User: The target is a bacterial antibiotic biosynthesis monooxygenase.

Target sequence: MSGEYVKKSYYAVIFTSTRNEEDEGYAEMAEEMEQLARQQEGFISMDTAQGPTNITVCYWTSLEAISAWKHQVRHRQAQKLGKSKWYRDYSVKVCRVEKDYSFRFEK

Starting antibody Fv: VH: EVQLVQSGAEVKKPGSSVKVSCKASGGTSIFYSISWVRQAPGQGLEWMGGIVPIFETINYAQKFQGRVTITADESTSTAYMELSSLRSEDTAVYYCARINFDDDDDDGDAHSWGQGTLVTVSS VL: NFMLTQPHSVSESPGKTVTISCTRSSGRIDKVFVYWYQQRPGSAPTTVIYRDDERPSGVPDRFSGSIDSSSNSASLTISGLKTEDEADYYCQSFDVSVETYVFGGGTKLTVL

Modelled complex:
């Protein structure tokens, strides 16, 4: 990410899903999509939690970057497969991050 | 289809301010931005700034930082651009334009332009 | 930040094909969308290409947009030129680093 962080506005896209019992090919496509997303202009970071409900949170600098990623050719192909093959249900929330802080504990 | 209607032409003196309005009708998305773009006589298009109303996110082009104020009133679906400390060089047609970010397979919120507002700055 | 460079003017005969280029000076053009606008004299701009290569409703399919990643450029192609296509054409893209939009300088298309 270039330059100043003075704007303080960045966005989170929260993708929550559950999968069908047969999800062959999902893990491989998911890994490809993660690598591709990290290459997108405006990508900040990604957190993933796996369980009965999967949650992926992607952070972006702008709504334009989110839109460009959503319409990226290979990502659109993955979305179609998810809708037709892999997901039982899913939801998407687009949020603006208003405040953040973090810690790293030593010892 | 979204339509953008702007306020009428204005004649201003140097040193004063102008506030141009842009009222939207139609459209179903709340994930959009309104940009302000000007065009001096015989010149190209120049982006001034924009707002994302649902998040109240505002960005200005560096050239206009400190002189331009962009706001929106969601209750009236109206965006505003105010340019202060006017100079003769600010004589231009001012346009608003809407860019929709939430339009997967929906053509209805395609990028729309207002009709333009002529602002003439003269003594 | 970056510039979008367009030719100042292009001309071509009715029925022929013209391509208008839009070259980005730094950063990647293929990571954000490119838009193309048509502006006839005395009129507001109208969108002819949206999201790199999509046409809004009402825009003829003889208008097409493309991205060339190797030259870091976008192109607007108009086939079957008609005299009504005579206008100024602008490309636009987004500068992620400062979160602003950038217009190209514009291209005057003359149909002879």
């Amino acid at each position: 990410m270039s330059g100043e962080y003075v704007k303080k506005s960045y966005y989170a896209v929260i993708f929550t899903s559950t999968r069908n019992e047969e999800d062959e090919g999902y893990a491989e496509m998911a890994e490809e999509m993660e690598q591709l997303a990290r290459q997108q202009e405006g990508f900040i970071s990604m957190d993933t939690a796996q369980g009965p409900t999967n949650i992926t949170v992607c952070y972006w600098t702008s709504l334009e970057a989110i839109s460009a990623w959503k319409h990226q050719v290979r990502h659109r192909q993955a979305q179609k497969l998810g809708k037709s093959k892999w997901y039982r249900d899913y939801s998407v929330k687009v949020c603006r991050v208003e405040k953040d802080y973090s810690f790293r504990f030593e010892k | 289809e979204v339509q953008l209607v702007q306020s009428g032409a204005e004649v201003k003196k140097p040193g004063s301010s102008v506030k141009v309005s842009c009222k939207a009708s139609g459209g179903t998305s709340i994930f959009y931005s309104i940009s302000w773009v000007r065009q001096a006589p015989g010149q190209g298009l120049e982006w001034m700034g924009g707002i994302v109303p649902i998040f109240e996110t505002i960005n200005y082009a560096q050239k206009f930082q400190g002189r331009v104020t962009i706001t929106a009133d969601e209750s009236t679906s109206t965006a505003y651009m105010e340019l202060s400390s006017l100079r003769s060089e600010d004589t231009a047609v001012y346009y608003c334009a809407r860019i929709n970010f939430d339009d997967d397979d929906d053509d209805g919120d395609a990028h729309s332009w207002g009709q333009g507002t002529l602002v003439t700055v003269s003594s | 930040n970056f510039m979008l460079t367009q030719p100042h003017s292009v001309s071509e005969s009715p029925g022929k094909t013209v391509t208008i280029s839009c070259t980005r000076s730094s950063g990647r053009i293929d990571k954000v969308f490119v838009y193309w606008y048509q502006q006839r004299p005395g009129s507001a701009p109208t969108t002819v290409i949206y999201r790199d290569d999509e046409r809004p409703s009402g825009v003829p399919d003889r208008f097409s947009g493309s991205i060339d990643s190797s030259s870091n450029s976008a192109s607007l192609t108009i086939s079957g030129l008609k005299t009504e296509d005579e206008a100024d054409y602008y490309c636009q893209s987004f500068d992620v680093s400062v979160e602003t939009y950038v217009f190209g300088g514009g291209t005057k298309l003359t149909v002879l």

All structures and binding outcomes here are computational predictions, and none has been measured.

What happens with heavy T57W, heavy D103Y and light V32Y together, numbering each chain sequentially?

Reply: Heavy Thr57 hydrogen-bonds to target Tyr11 and Arg96, heavy Asp103 has no consistent contact, and light Val32 grazes target Glu41 and Ala68. The variant is a poorer predicted binder, so the starting design stays. It cannot be placed reliably on the target. Bulky tryptophan may disrupt the threonine's hydrogen bonds, but any of the three mutations could be responsible.

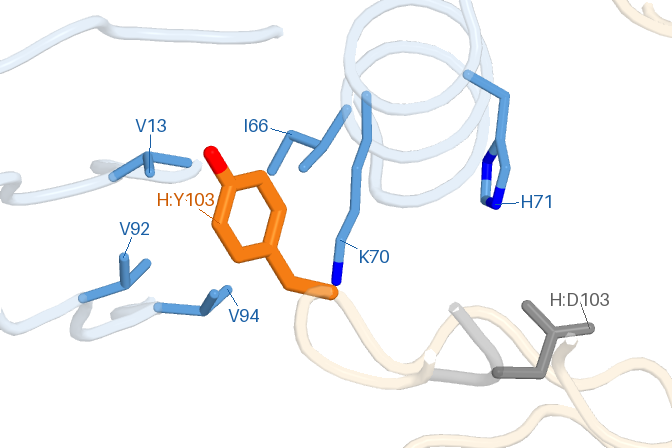
Heavy D103Y is overlaid on the starting pose near target Ile66, Lys70 and His71, with the old side chain gray, the new one orange and target residues blue. Here and below, any dashes link polar atoms that lie close in one sampled model; a bond that most other predictions lack is treated as absent in the text.

User: What about light K31N?

Reply: Light Lys31, in CDR-L1, rests against target Glu41. The modelled interface improves, making this the best design so far. Asparagine keeps the same contact, so the contacts don't explain the gain. The lysine forms no salt bridge there, which may make its charge dispensable.

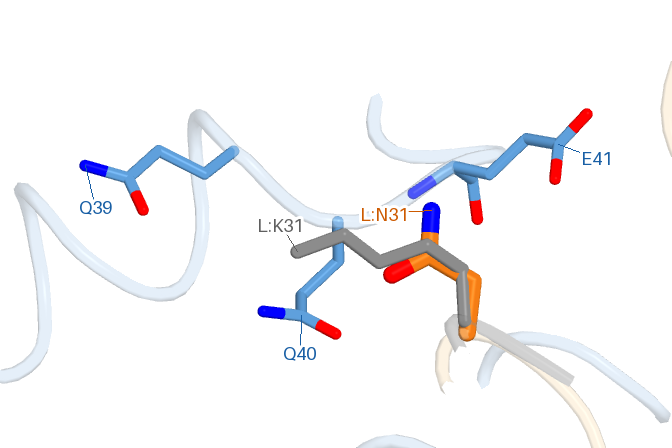
Light K31N is shown beside target Gln39, Gln40 and Glu41.

User: And adding heavy F31L?

Reply: Heavy Phe31, in CDR-H1, makes no lasting contact with the target. Leucine gives a better predicted binder and is carried forward. It packs against target Leu63, while light Asn31 gains a hydrogen bond to target Glu41. The smaller hydrophobic side chain probably fits beside Leu63 more easily than a rigid ring.

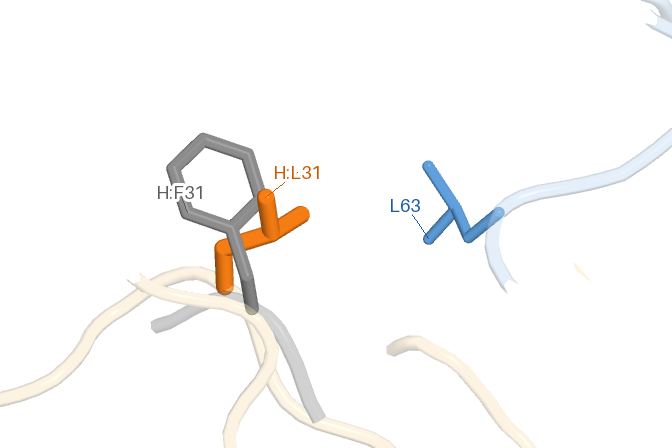
Heavy F31L is shown with target Leu63.

User: How does heavy L31I compare?

Reply: Heavy Leu31 lies against target Leu63. With isoleucine the modelled interface is essentially unchanged, and leucine stays. Isoleucine makes the same contact, suggesting that either branching pattern suits this spot.

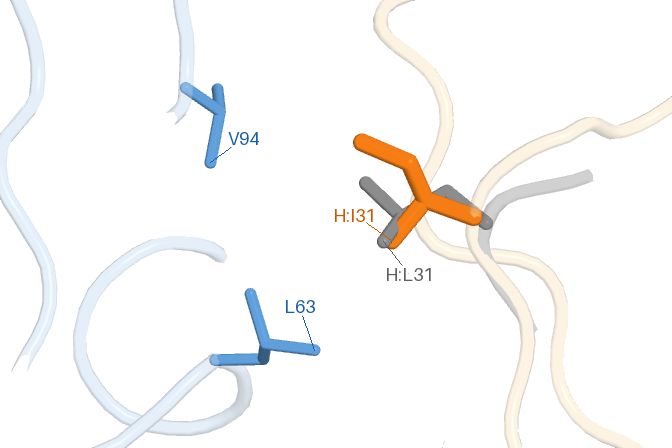
Heavy L31I appears beside target Leu63 and Val94.

User: What does heavy E56D do?

Reply: Heavy Glu56, in CDR-H2, only brushes target Arg96. Predicted binding is about the same, so glutamate is retained. Aspartate keeps the negative charge and the marginal contact, which may be why shortening the side chain matters little.

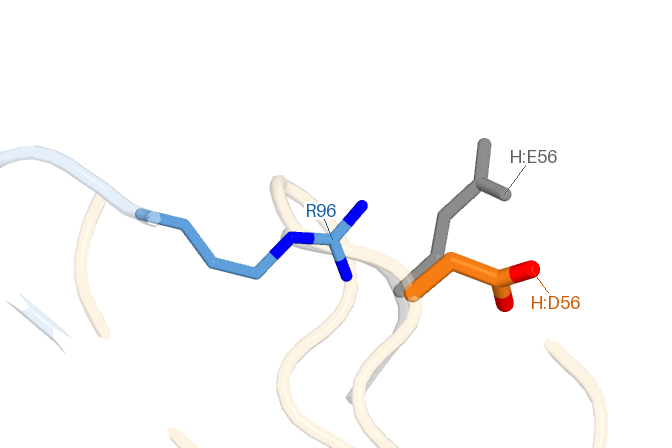
Heavy E56D is drawn with target Arg96.

User: What if heavy L31F, heavy F101L and light S97M are combined?

Reply: Heavy Leu31 touches target Leu63, heavy Phe101 in CDR-H3 covers target Leu63 and Glu64, and light Ser97 in CDR-L3 skims target Glu41. The modelled interface deteriorates sharply, and none is kept. Heavy Leu101 retains both neighbours, but heavy Phe31 only grazes target Val94, light Met97 has no stable contact, and light Asn31 loses its hydrogen bond. Undoing the favourable heavy Leu31 probably contributes, though its share is unclear.

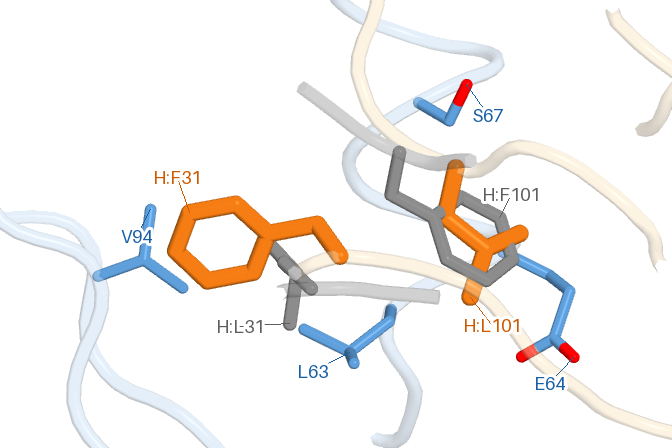
Heavy F101L and L31F are shown among target Leu63, Glu64, Ser67 and Val94.

User: How about heavy F55L, heavy D103L and light F33Y?

Reply: Heavy Phe55, in CDR-H2, nestles against target Tyr11, Leu63 and Arg96, with a backbone hydrogen bond to Arg96. Heavy Asp103 just reaches target Lys70, and light Phe33 in CDR-L1 lies on the target's helical Ser67, Ala68 and His71. This is a much poorer predicted binder and is dropped. No dependable pose emerges. Losing the ring at heavy 55 or adding a hydroxyl at light 33 might spoil the packing, but the effects cannot be separated.

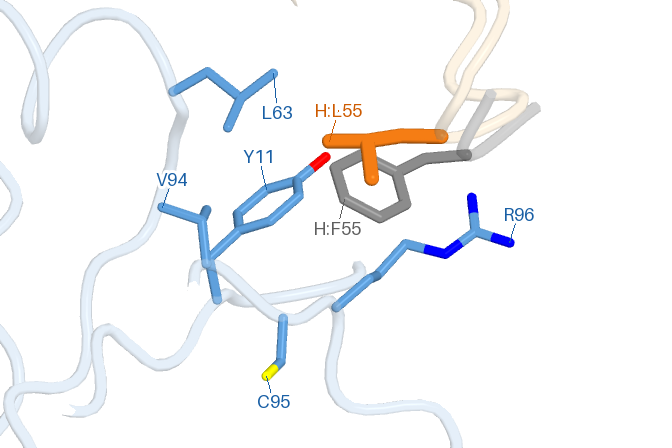
Heavy F55L appears with target Tyr11, Leu63 and Arg96.

User: And heavy F55W, heavy D104E and light F33L?

Reply: Heavy Phe55 and light Phe33 start with those same contacts, and heavy Asp104 in CDR-H3 grazes target Lys70. The modelled interface improves, and all three mutations enter the best design so far. Heavy Trp55 keeps the phenylalanine's contacts and adds target Cys95, heavy Glu104 forms a salt bridge with target Lys83, and light Leu33 holds the same helical patch. Light Asp53 gains a salt bridge to target Arg76, although light Asn31 loses its hydrogen bond. The larger ring may cover the target's strands more fully, but no single mutation can take the credit.

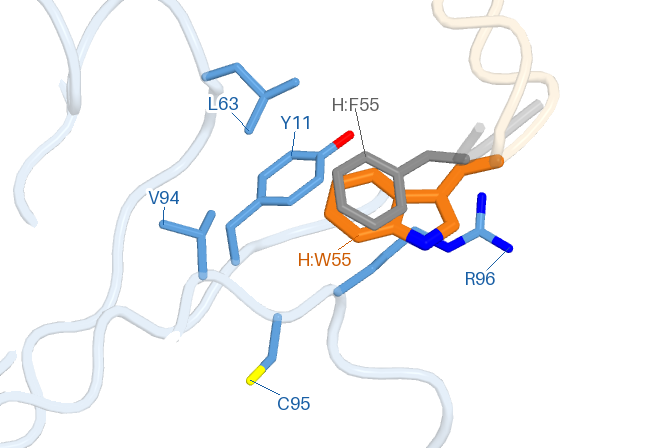
Heavy F55W is shown against target Tyr11, Leu63, Val94, Cys95 and Arg96.

User: What is the effect of heavy F101I?

Reply: Heavy Phe101 spans target Leu63 and Glu64. Isoleucine makes a poorer predicted binder, so phenylalanine remains. The new side chain reaches only Leu63, and a fresh contact between light Glu99 and target Lys8 apparently fails to compensate. A broad ring probably covers this stretch of helix better.

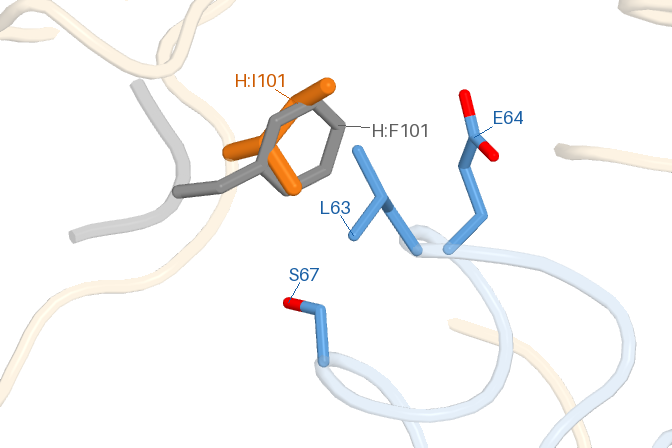
Heavy F101I is drawn beside target Leu63, Glu64 and Ser67.

User: What about light Y101H?

Reply: Light Tyr101, in CDR-L3, both packs against and hydrogen-bonds to target Glu64. The modelled interface deteriorates, and tyrosine stays. Histidine hardly touches Glu64, probably because it is too short to put a donor where the tyrosine hydroxyl sits.

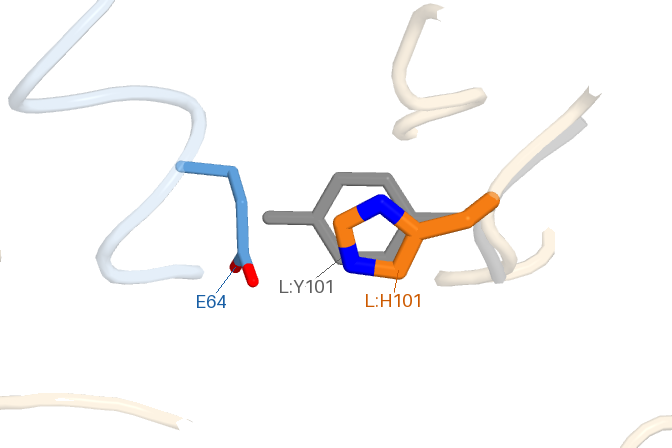
Light Y101H is shown with target Glu64.

User: How does light V32G fare?

Reply: Light Val32, in CDR-L1, has only glancing contact with target Glu41 and Ala68. The result is a better predicted binder and becomes the best design so far. Glycine merely brushes Ala68, but light Asn31 regains its hydrogen bond to target Glu41, and light Glu99 settles against target Ser62. Light Asp95 also comes near Glu41, a potentially repulsive pairing. Removing the side chain may give the neighbouring loops room to fit better.

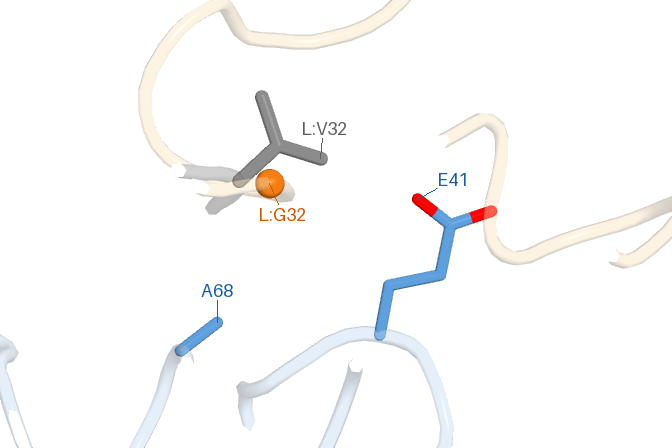
Light V32G appears near target Glu41 and Ala68.

User: And heavy F101E?

Reply: Heavy Phe101 still sits on target Leu63 and Glu64. With glutamate the modelled interface deteriorates greatly, and the mutation is discarded. It only skims target Glu64 and Ser67, and the pose shifts: heavy Leu31 and Val52 leave target Leu63, and heavy Thr57 loses its hydrogen bond to target Tyr11. A carboxylate likely suits neither hydrophobic Leu63 nor negatively charged Glu64.

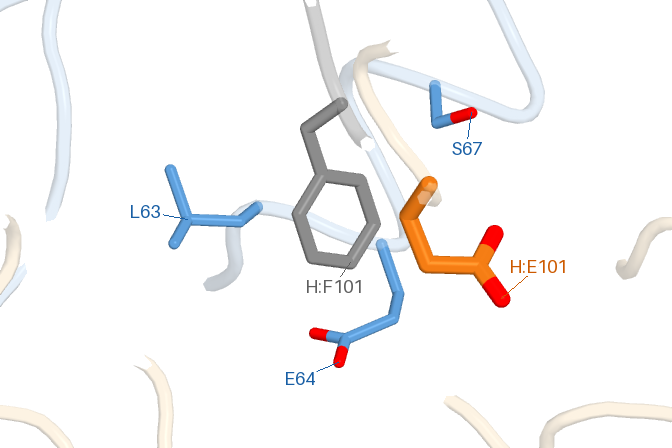
Heavy F101E is shown with target Leu63, Glu64 and Ser67.

User: What comes of light L33Q, R51E and E99L?

Reply: Light Leu33 contacts target Ser67 and Ala68, and light Arg51 in CDR-L2 packs against and hydrogen-bonds to target His71. Light Glu99 forms a salt bridge with target Lys8 and touches target Ser62. The variant is a far poorer predicted binder and is set aside. Without a trustworthy pose the cause is uncertain. Making a packing residue polar, reversing a charge and removing a salt bridge could each contribute.

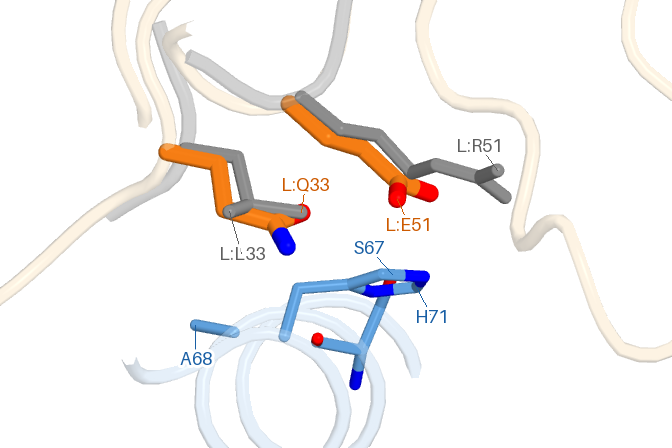
Light L33Q and R51E are overlaid on the earlier pose beside target Ser67, Ala68 and His71.

User: What about heavy T57F with light N31K and F94N?

Reply: Heavy Thr57 hydrogen-bonds to target Tyr11, as light Asn31 does to target Glu41, while light Phe94 in CDR-L3 lies on target Ser62 and Glu64. The modelled interface deteriorates markedly, so none is adopted. Heavy Phe57 touches target Ser9 instead, light Lys31 stays against Glu41 but bonds to the backbone of target Gln39, and light Asn94 keeps only Glu64. The salt bridges from light Asp53 and Glu99 disappear. Together these losses seem to outweigh the gains at light Val96, which include backbone hydrogen bonds to target Thr61 and Ser62.

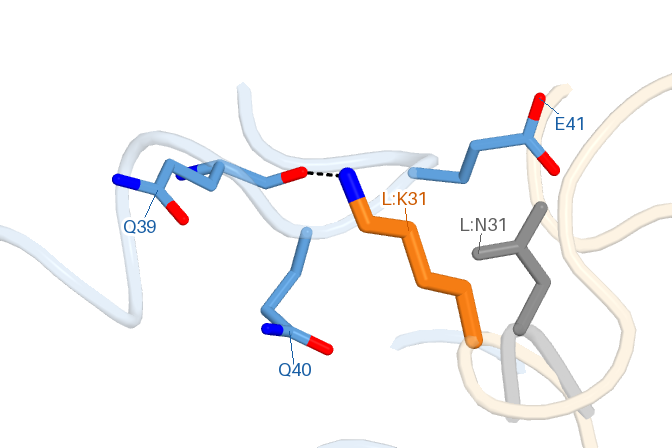
Light N31K is drawn with target Gln39, Gln40 and Glu41.

User: And heavy W55V and T57I with light Y101K?

Reply: Heavy Trp55 covers target Tyr11, Leu63 and Val94 through Arg96. Heavy Thr57 hydrogen-bonds to target Tyr11, and light Tyr101 to target Glu64. A much poorer predicted binder results, leaving the best design so far unchanged. Its placement is uncertain, but valine offers much less surface and both hydroxyls are gone, which plausibly undermines several contacts at once.

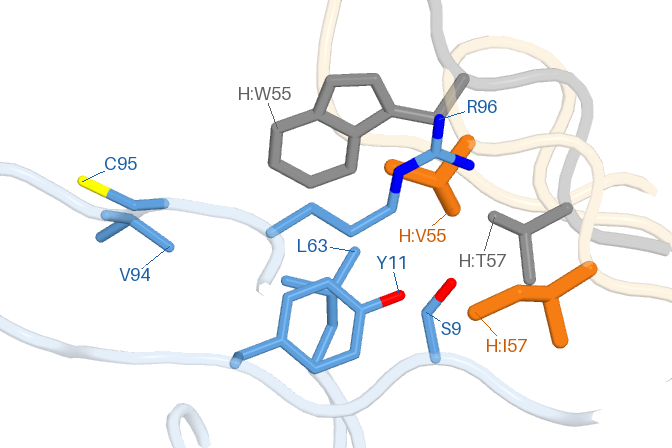
Heavy W55V and T57I appear near target Ser9, Tyr11, Leu63 and Arg96.

User: Which design is best overall?

Reply: It carries heavy F31L, F55W and D104E with light K31N, V32G and F33L. It is a far better predicted binder than the start, with a confidently modelled interface.

Its sequence: VH: EVQLVQSGAEVKKPGSSVKVSCKASGGTSILYSISWVRQAPGQGLEWMGGIVPIWETINYAQKFQGRVTITADESTSTAYMELSSLRSEDTAVYYCARINFDDEDDDGDAHSWGQGTLVTVSS VL: NFMLTQPHSVSESPGKTVTISCTRSSGRIDNGLVYWYQQRPGSAPTTVIYRDDERPSGVPDRFSGSIDSSSNSASLTISGLKTEDEADYYCQSFDVSVETYVFGGGTKLTVL

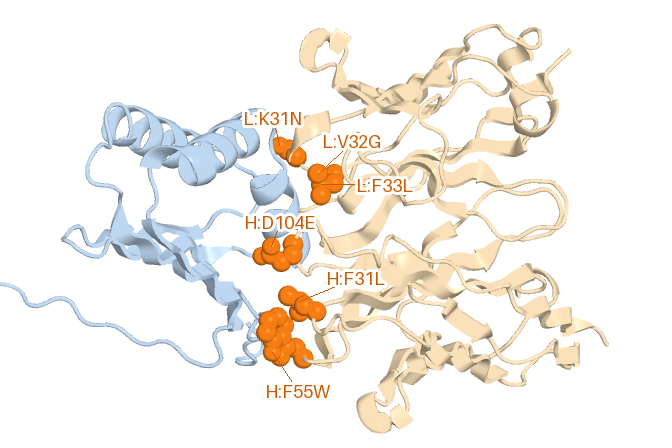
The whole complex shows the target in pale blue and the antibody in pale orange, with side chains that differ from the start as orange spheres.

User: What does this target want from a binder?

Reply: The predictions favour hydrophobic cover around target Leu63 and the nearby strands: leucine or isoleucine at heavy 31, phenylalanine at heavy 101, and a large aromatic at heavy 55, though that position changes only alongside others. They also favour neutral hydrogen-bond donors for the target's glutamates, with light Asn31 at Glu41 and light Tyr101 at Glu64, plus glycine at light 32.

Less directly, they support heavy Thr57 at target Tyr11, light Arg51 at target His71, nonpolar packing from light 33 and 94, and acidic light 53 and 99 opposite target Arg76 and Lys8. They disfavour a negative charge at heavy 101, phenylalanine at heavy 31, and shorter side chains that lose touch with target Glu64.